# Exploring an antibody interface with a DUF6894 family protein

The target is a DUF6894 family protein from Phyllobacteriaceae, possibly a single domain of it.

Target sequence: MPRYFFHVAGECARTAANSDIELPDPNAAWSEAITTCGEMIKDLDGTLPIGTDWKMEVADDDGPIFVISVRSARLR

Starting antibody Fv, numbered sequentially along each chain: VH: DVKLVESGGGLVKLGGSLKLSCAASGFTDDSPKMSWVRQTPEKRLELVAVIYYSGAITYYPDTVKGRFTISRDNAQNTLYLQMSSLKSEDTALYYCARKKRVDGKIDIYWGQGTTLTVSS VL: DVVMTQTPLSLPVSLGDQASISCRSSQSLLLDNGINLLHWYLQKPGQSPKLLIYKASIRASGVPDRFSGSGSGTDFTLKISRVEAEDLGVYFCSQSFTQPVTFGGGTKLEIK

Modelled complex:
């Protein structure tokens, strides 16, 4: 199975993590990225700062494929 | 209720390999974050590895990176730690641990631990 | 890595005394929203660690109100208002501000 690489980075990515995993296709990699991103945000237990700007990049051996960006801002 | 039971510890020579297991029961979440934490003979606590969800995201401190592999089998509710290239510094009591949220509060569940001794 | 320094290493007390344990981190654990990612554990003899206090001051489930946590940034304190026999053991502070999660060296609370 193809190997996918997950990388979390950004100004507020103080708990950044990296890994690789074999998944069947890019749709499976996207689903995994969504689920993992949600779990990482939940694991912060409400400590994600307002003004956050970090991202999860997903790549294969040919380079980046997907990105999920998490941004927050105070509007008032 | 919730229970974590580590197993697979033992005596291993320098450079050897060993696989630890952690059986989880009583948890209702499907794929929670889990961790391995060890306690050295000097009683210091050290993070060893973290695994998220199905295993797509893991973390290893530099002290074990490249030598240890955390994995899980969610169908069997079991966490694993594959250790290789063992050093004397790896001698410790190994715990698995998991967070649980109850009524807006947090608790951390730890097993009883399993002992690894690395001998020359 | 963030270094966590606890004092004292050993704290002899009589039952009923107040006890105070200090934890200092090598960098601030304070988030922009005012939350400190500093936690306290108790390891009783022969047992695994148990969470007592998280986010510097919030008691975990089932923890008696004689335990209180305070401090911010780099300096934190755990207080026990009236020590009971069940409180004896080793106390650890821990930070989850940045990976790897790190622990203090422990403070042994013991009878005089």
């Amino acid at each position: 199975m193809p190997r996918y690489f997950f990388h979390v980075a950004g100004e507020c990515a103080r708990t950044a993590a990296n890994s690789d995993i074999e998944l069947p296709d890019p749709n499976a990699a996207w689903s995994e990225a969504i689920t993992t991103c949600g779990e990482m945000i939940k694991d912060l237990d409400g400590t994600l700062p307002i003004g956050t700007d970090w991202k999860m990049e997903v790549a294969d051996d040919d380079g980046p494929i997907f990105v999920i960006s998490v941004r927050s801002a105070r509007l008032r | 209720d919730v229970k974590l039971v580590e197993s697979g510890g033992g005596l291993v020579k320098l450079g050897g390999s060993l696989k630890l297991s952690c059986a989880a029961s009583g948890f209702t979440d499907d794929s929670p974050k889990m961790s391995w934490v060890r306690q050295t003979p000097e009683k210091r606590l050290e993070l060893v590895a973290v695994i998220y969800y199905s295993g797509a995201i893991t973390y290893y401190p530099d002290t074990v990176k490249g030598r240890f592999t955390i994995s899980r089998d969610n169908a069997q509710n079991t966490l694993y730690l594959q250790m290789s290239s063992l050093k004397s510094e790896d001698t410790a009591l190994y715990y698995c641990a998991r967070k649980k949220r109850v009524d807006g509060k947090i608790d951390i569940y730890w097993g009883q631990g399993t002992t690894l001794t690395v001998s020359s | 890595d963030v270094v966590m320094t606890q004092t004292p290493l050993s704290l002899p007390v009589s039952l009923g005394d107040q006890a105070s344990i200090s934890c200092r981190s090598s960098q601030s654990l304070l988030l922009d929203n005012g939350i400190n990612l500093l936690h306290w554990y108790l390891q009783k003899p022969g047992q695994s660690p148990k969470l007592l206090i998280y986010k510097a001051s919030i008691r975990a489930s089932g923890v008696p109100d004689r335990f209180s946590g305070s401090g911010s940034g780099t300096d934190f304190t755990l207080k026990i208002s009236r020590v009971e026999a069940e409180d004896l053991g080793v106390y650890f502070c821990s930070q989850s501000f940045t990976q790897p999660v790190t622990f203090g060296g422990g403070t042994k609370l013991e009878i005089k």

Every structure and binding effect here is a computed estimate, and none has been measured.

## 1. Heavy T58N

Q: What happens when heavy T58N puts an amide in CDR-H2?

A: Computed binding stays about level, and the starting design remains the parent. Threonine only grazes target A17, N18 and S19, whereas asparagine hydrogen-bonds to S19. That bond uses the antibody's backbone, so the new side chain may add little.

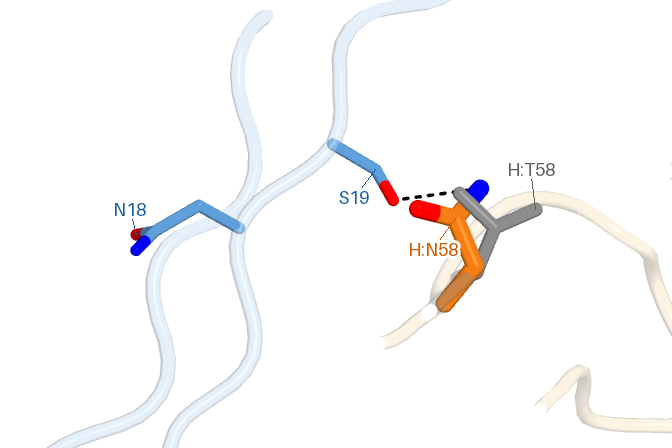
Heavy T58N near target N18 and S19, with the old side chain gray, the new one orange and target residues blue. Only one of the repeated predictions is pictured each time, with dashes for its possible hydrogen bonds; only those that persist from model to model count as bonds in the text.

## 2. Heavy R101D + heavy I106K

Q: How does CDR-H3 respond to the charge changes of heavy R101D + I106K?

A: Predicted binding hardly moves, so neither mutation is kept. Heavy R101 forms a salt bridge with target D45 and bonds to the backbone of K42, while aspartate makes no lasting contact. Heavy K99 also loses its bridge to D45. However, heavy K106 and light K55 now pair with D45, which may compensate.

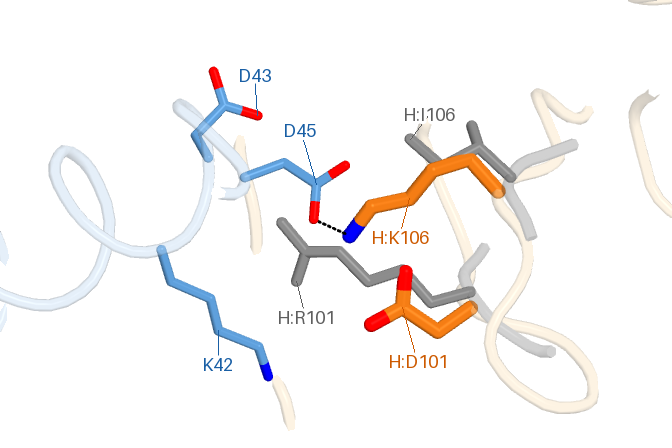
Heavy R101D + I106K beside target K42, D43 and D45.

## 3. Heavy S31T + light F97Y

Q: What comes of heavy S31T + light F97Y, in CDR-H1 and CDR-L3?

A: The prediction is essentially unchanged, and the parent stays. Either residue at heavy 31 merely brushes target E39. Either ring at light 97 rests against target R14, and the tyrosine adds a hydrogen bond through its backbone with no evident benefit.

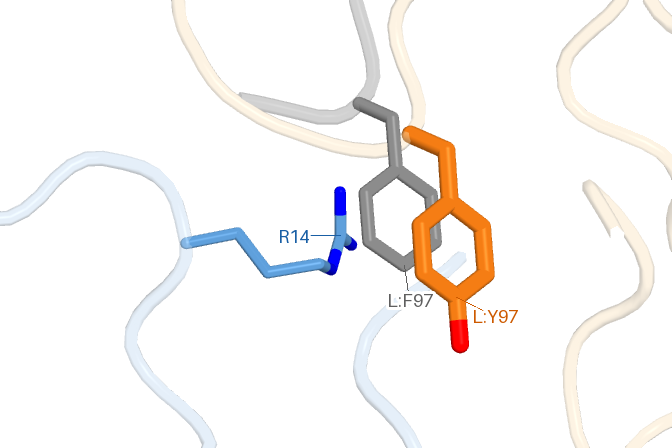
Light F97Y next to target R14.

## 4. Heavy Y59L

Q: How does heavy Y59L, replacing a CDR-H2 ring with a branched side chain, fare?

A: It is predicted to be neutral and is set aside. Tyrosine has no consistent contact, while leucine meets target T15 and A17. Additional contact alone does not guarantee a better prediction.

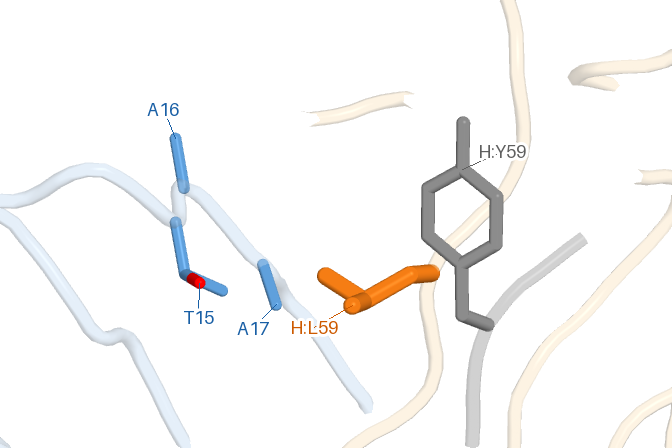
Heavy Y59L near target T15, A16 and A17.

## 5. Heavy Y59F + light D32S

Q: What follows when heavy Y59F + light D32S removes a hydroxyl from CDR-H2 and a charge from CDR-L1?

A: Computed binding goes up, and this variant becomes the parent. Neither original residue holds a steady contact. Now heavy F59 lies against target A17 and N18, and light S32 hydrogen-bonds to target E11 through both backbone and side chain. Serine plausibly approaches a glutamate more easily than a negatively charged aspartate can, but the two mutations' contributions cannot be separated.

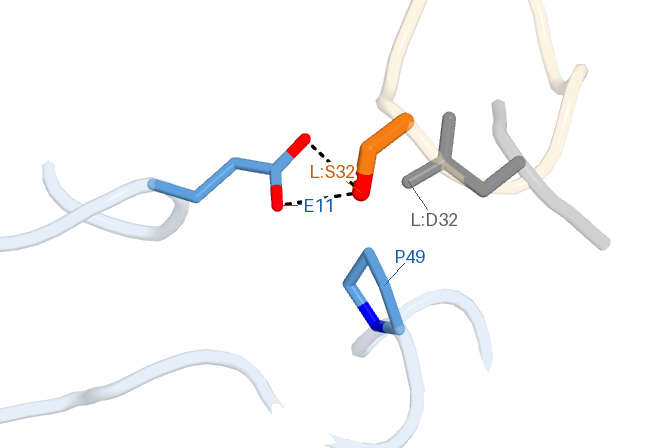
Light D32S with target E11 and P49.

## 6. Light Q99L

Q: What does light Q99L do by making a CDR-L3 position nonpolar?

A: Predicted binding is much the same, and the mutation is not kept. Glutamine and leucine both lean on target T15, so in this parent the swap appears to trade one contact for its equivalent.

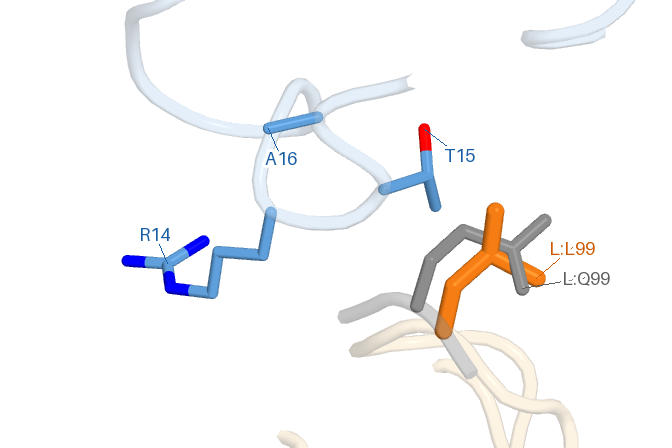
Light Q99L beside target R14, T15 and A16.

## 7. Heavy A56K

Q: What is the effect of heavy A56K, which adds a long, charged side chain to CDR-H2?

A: It gives a predicted gain and joins the parent. Alanine touches target E32, while lysine also reaches I21 and L23. Its hydrocarbon stem probably suits those nonpolar residues. Its positive charge may also suit the acidic E32, although no salt bridge appears.

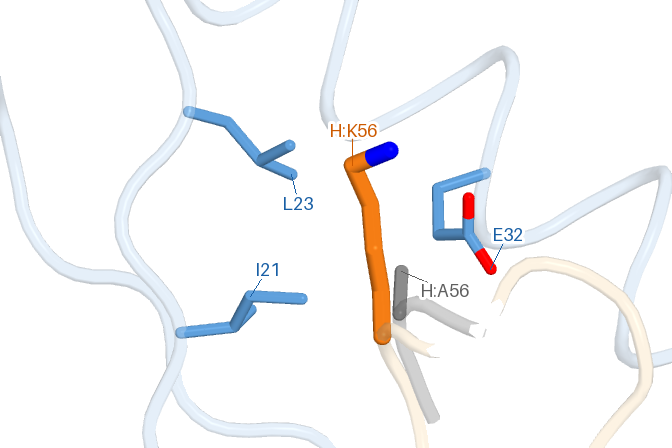
Heavy A56K with target I21, L23 and E32.

## 8. Heavy I106D

Q: How does the CDR-H3 mutation heavy I106D affect the complex?

A: It is predicted to weaken binding and is dropped. Isoleucine sits against target D45, but aspartate loses that contact, and the salt bridge from heavy K99 to D45 disappears too. Repulsion between the acids is a likely cause, consistent with lysine being tolerated here in variant 2.

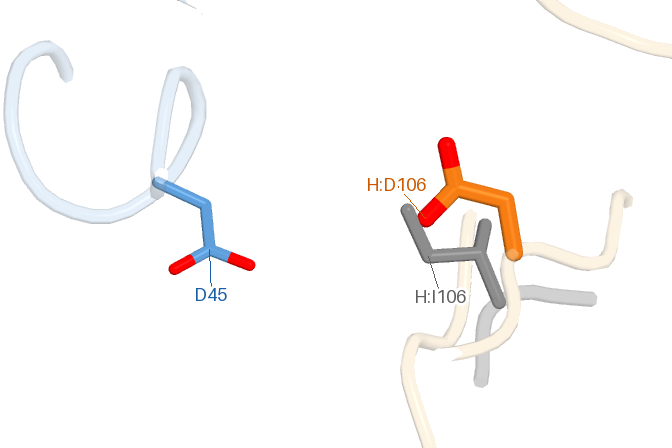
Heavy I106D near target D45.

## 9. Heavy K100Y

Q: What does heavy K100Y change by putting a ring in CDR-H3?

A: Computed binding holds about steady, as does the parent. Although its neighbors heavy K99 and R101 engage the target, neither lysine nor tyrosine at position 100 does so consistently, which probably explains the indifference.

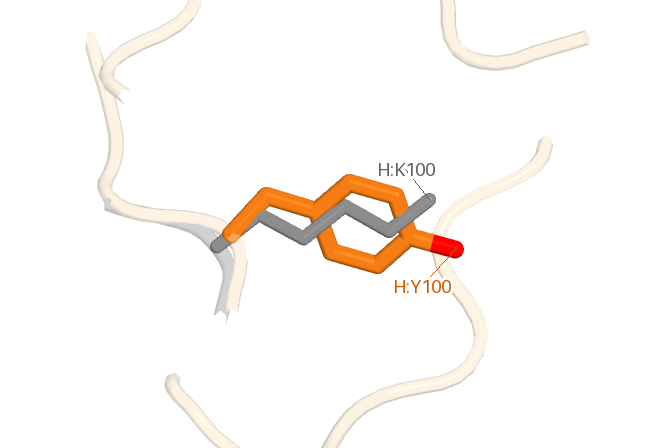
Heavy K100Y, with no target residue close enough to be drawn.

## 10. Heavy R101P + light L31F

Q: Where does heavy R101P + light L31F, in CDR-H3 and CDR-L1, take the design?

A: The result is a large predicted loss, and both mutations are discarded. Proline gives up the arginine's salt bridges to target D43 and D45. Light L31 contacts target E11, C12 and T47, whereas phenylalanine shifts to T47 and P49, and light S32 loses its backbone bond to E11.

Either mutation could be responsible. Variant 2 gives up heavy R101 at no clear cost, but it supplies another positive charge and introduces no proline to constrain the loop.

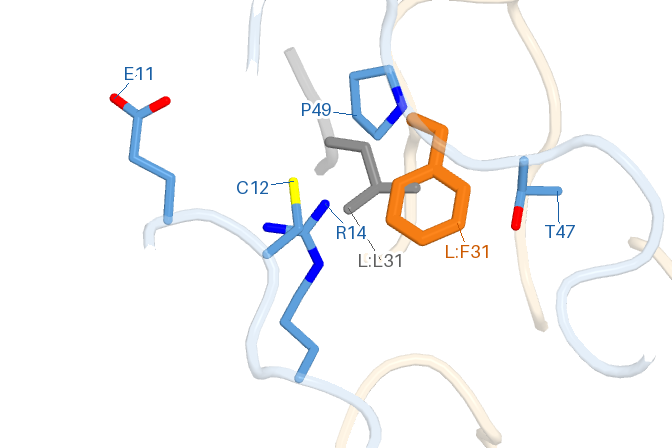
Light L31F with target E11, C12, R14, T47 and P49.

## 11. Light N33L

Q: What happens when light N33L swaps a CDR-L1 amide for a nonpolar group of similar size?

A: Computed binding goes down sharply, so the parent is retained. Asparagine hydrogen-bonds to the backbone of target T47 and rests against P49. Leucine's side chain cannot make that bond and only skims L48. Light L31 and S32 also lose contacts with target E11, suggesting that the asparagine helps seat the whole loop.

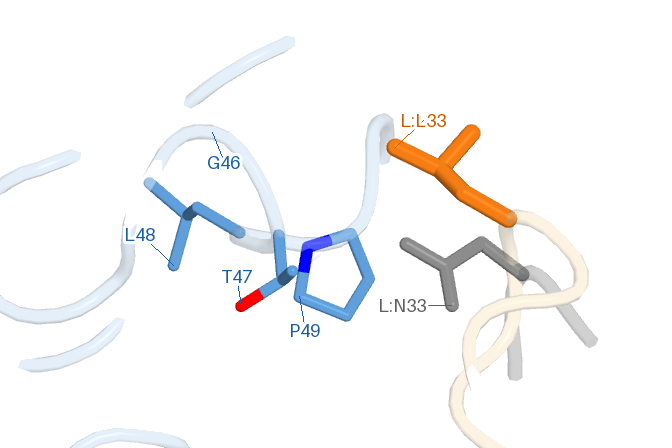
Light N33L beside target G46, T47, L48 and P49.

## 12. Heavy S54W

Q: How does CDR-H2 respond to the added bulk of heavy S54W?

A: This variant shows a predicted loss and is not adopted. Serine's hydroxyl bonds to target E32, while tryptophan lies against E39 and bonds to it through the backbone. Other backbone bonds form, but heavy K56 leaves target L23 and heavy Y52 leaves T36. The large ring seems to push the loop into a less favorable fit.

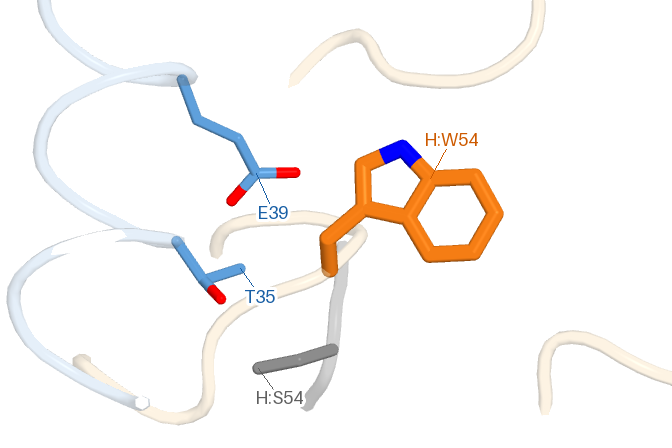
Heavy S54W near target T35 and E39, with the old antibody laid onto the new pose.

## 13. Light Q99L

Q: What does light Q99L do in the present parent, which carries heavy K56?

A: It is predicted to strengthen binding and is carried forward. Here glutamine touches target R14 and bonds to its backbone. Leucine makes a backbone-to-backbone bond with R14 and spreads across T15, A16 and A17, whose methyl groups plausibly suit it. Heavy Y52 also gains a bond to the A17 backbone.

This mutation is neutral in variant 6, whose parent differs only at heavy 56. Its value may therefore depend on the rest of the interface, although the contacts do not reveal how.

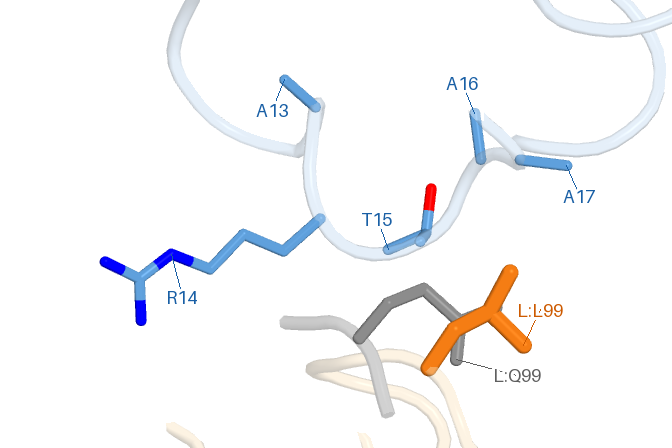
Light Q99L alongside target A13, R14, T15, A16 and A17.

## 14. Heavy K56Y

Q: What results when heavy K56Y exchanges the CDR-H2 lysine for an aromatic residue?

A: Predicted binding falls steeply, and lysine stays. Tyrosine still touches target I21 and L23 and adds E32, so its own contacts do not explain the drop. Heavy Y52, however, loses its hold on target A17. The rigid ring may displace the loop, or the positive charge may be missed.

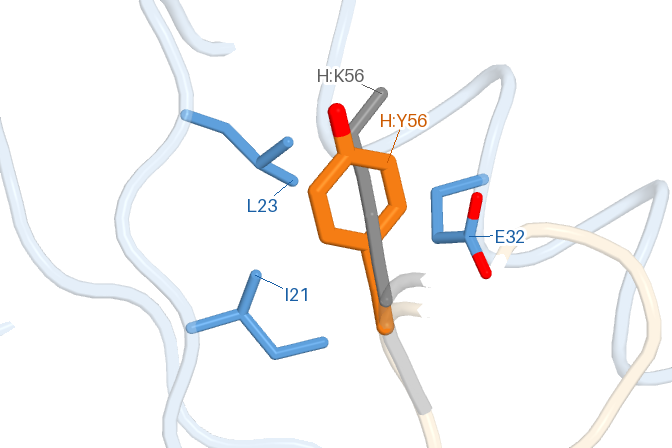
Heavy K56Y with target I21, L23 and E32.

## 15. Light N33R

Q: What does light N33R do with a longer hydrogen-bond donor in CDR-L1?

A: It brings a large predicted loss and is left behind. Arginine keeps the contact with target P49 but bonds to the backbone of G46 instead of T47. Heavy Y52 and R101 also lose their bonds to the target backbone. Taken with variant 11, this suggests that the site needs both asparagine's polarity and its short reach.

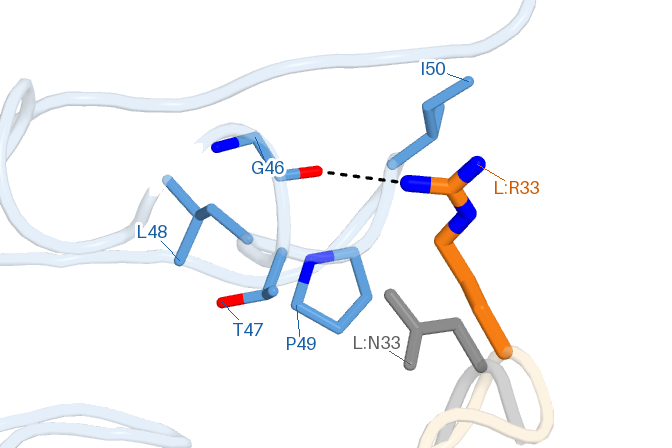
Light N33R near target G46, T47, L48, P49 and I50.

## 16. Heavy D30E

Q: What comes of lengthening a CDR-H1 acid with heavy D30E?

A: There is no appreciable predicted change, and the parent stands. Aspartate only grazes target K42, and glutamate finds no lasting partner despite its extra length.

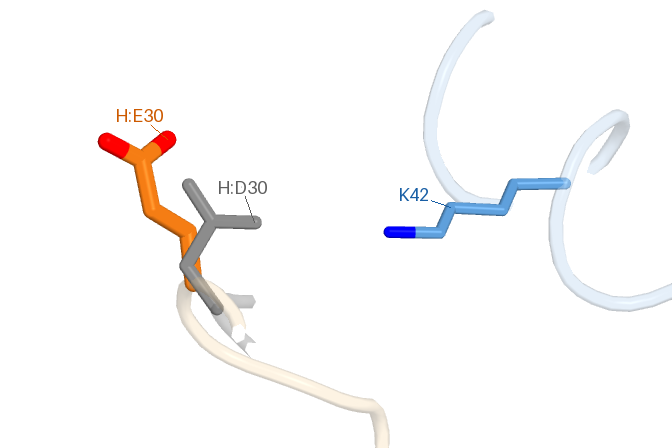
Heavy D30E near target K42.

## What the predictions favor

The best design is variant 13, with heavy A56K + Y59F and light D32S + Q99L. It shows a large predicted gain over the start, and its interface is modelled with confidence.

Final sequence: VH: DVKLVESGGGLVKLGGSLKLSCAASGFTDDSPKMSWVRQTPEKRLELVAVIYYSGKITFYPDTVKGRFTISRDNAQNTLYLQMSSLKSEDTALYYCARKKRVDGKIDIYWGQGTTLTVSS VL: DVVMTQTPLSLPVSLGDQASISCRSSQSLLLSNGINLLHWYLQKPGQSPKLLIYKASIRASGVPDRFSGSGSGTDFTLKISRVEAEDLGVYFCSQSFTLPVTFGGGTKLEIK

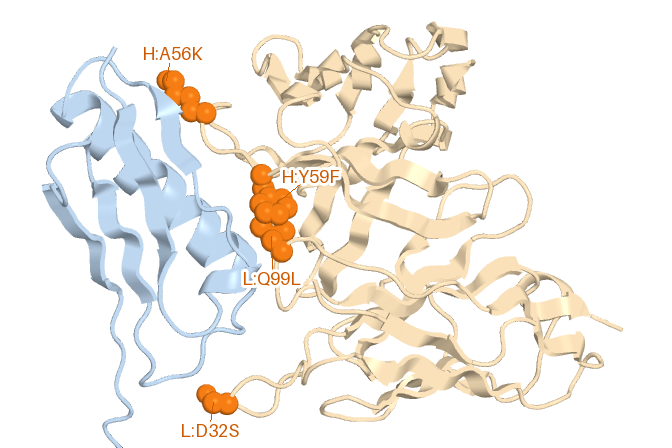
The whole final complex, with the target pale blue, the antibody pale orange and side chains that differ from the start as orange spheres.

The predictions favor positive charge facing target D43 and D45, supplied by heavy K33, K99 and R101, with heavy I106 resting on D45. In CDR-H2, they favor a small polar residue at heavy 54 for target E32 and a flexible lysine at heavy 56 along I21 and L23. Heavy Y52, Y53 and I57 cover the target surface that includes F6, T36, E39 and M40, though no variant tests them.

On the light chain, the predictions favor N33 bonding to the target T47 backbone, with L31 and S32 meeting E11. Serine's benefit is seen only together with heavy F59. Light L99 suits target T15 to A17, at least when heavy K56 is present.

The changes to avoid are an acid at heavy 106, bulky rings at heavy 54 or 56, a nonpolar or long side chain at light 33, and the pairing of heavy P101 with light F31.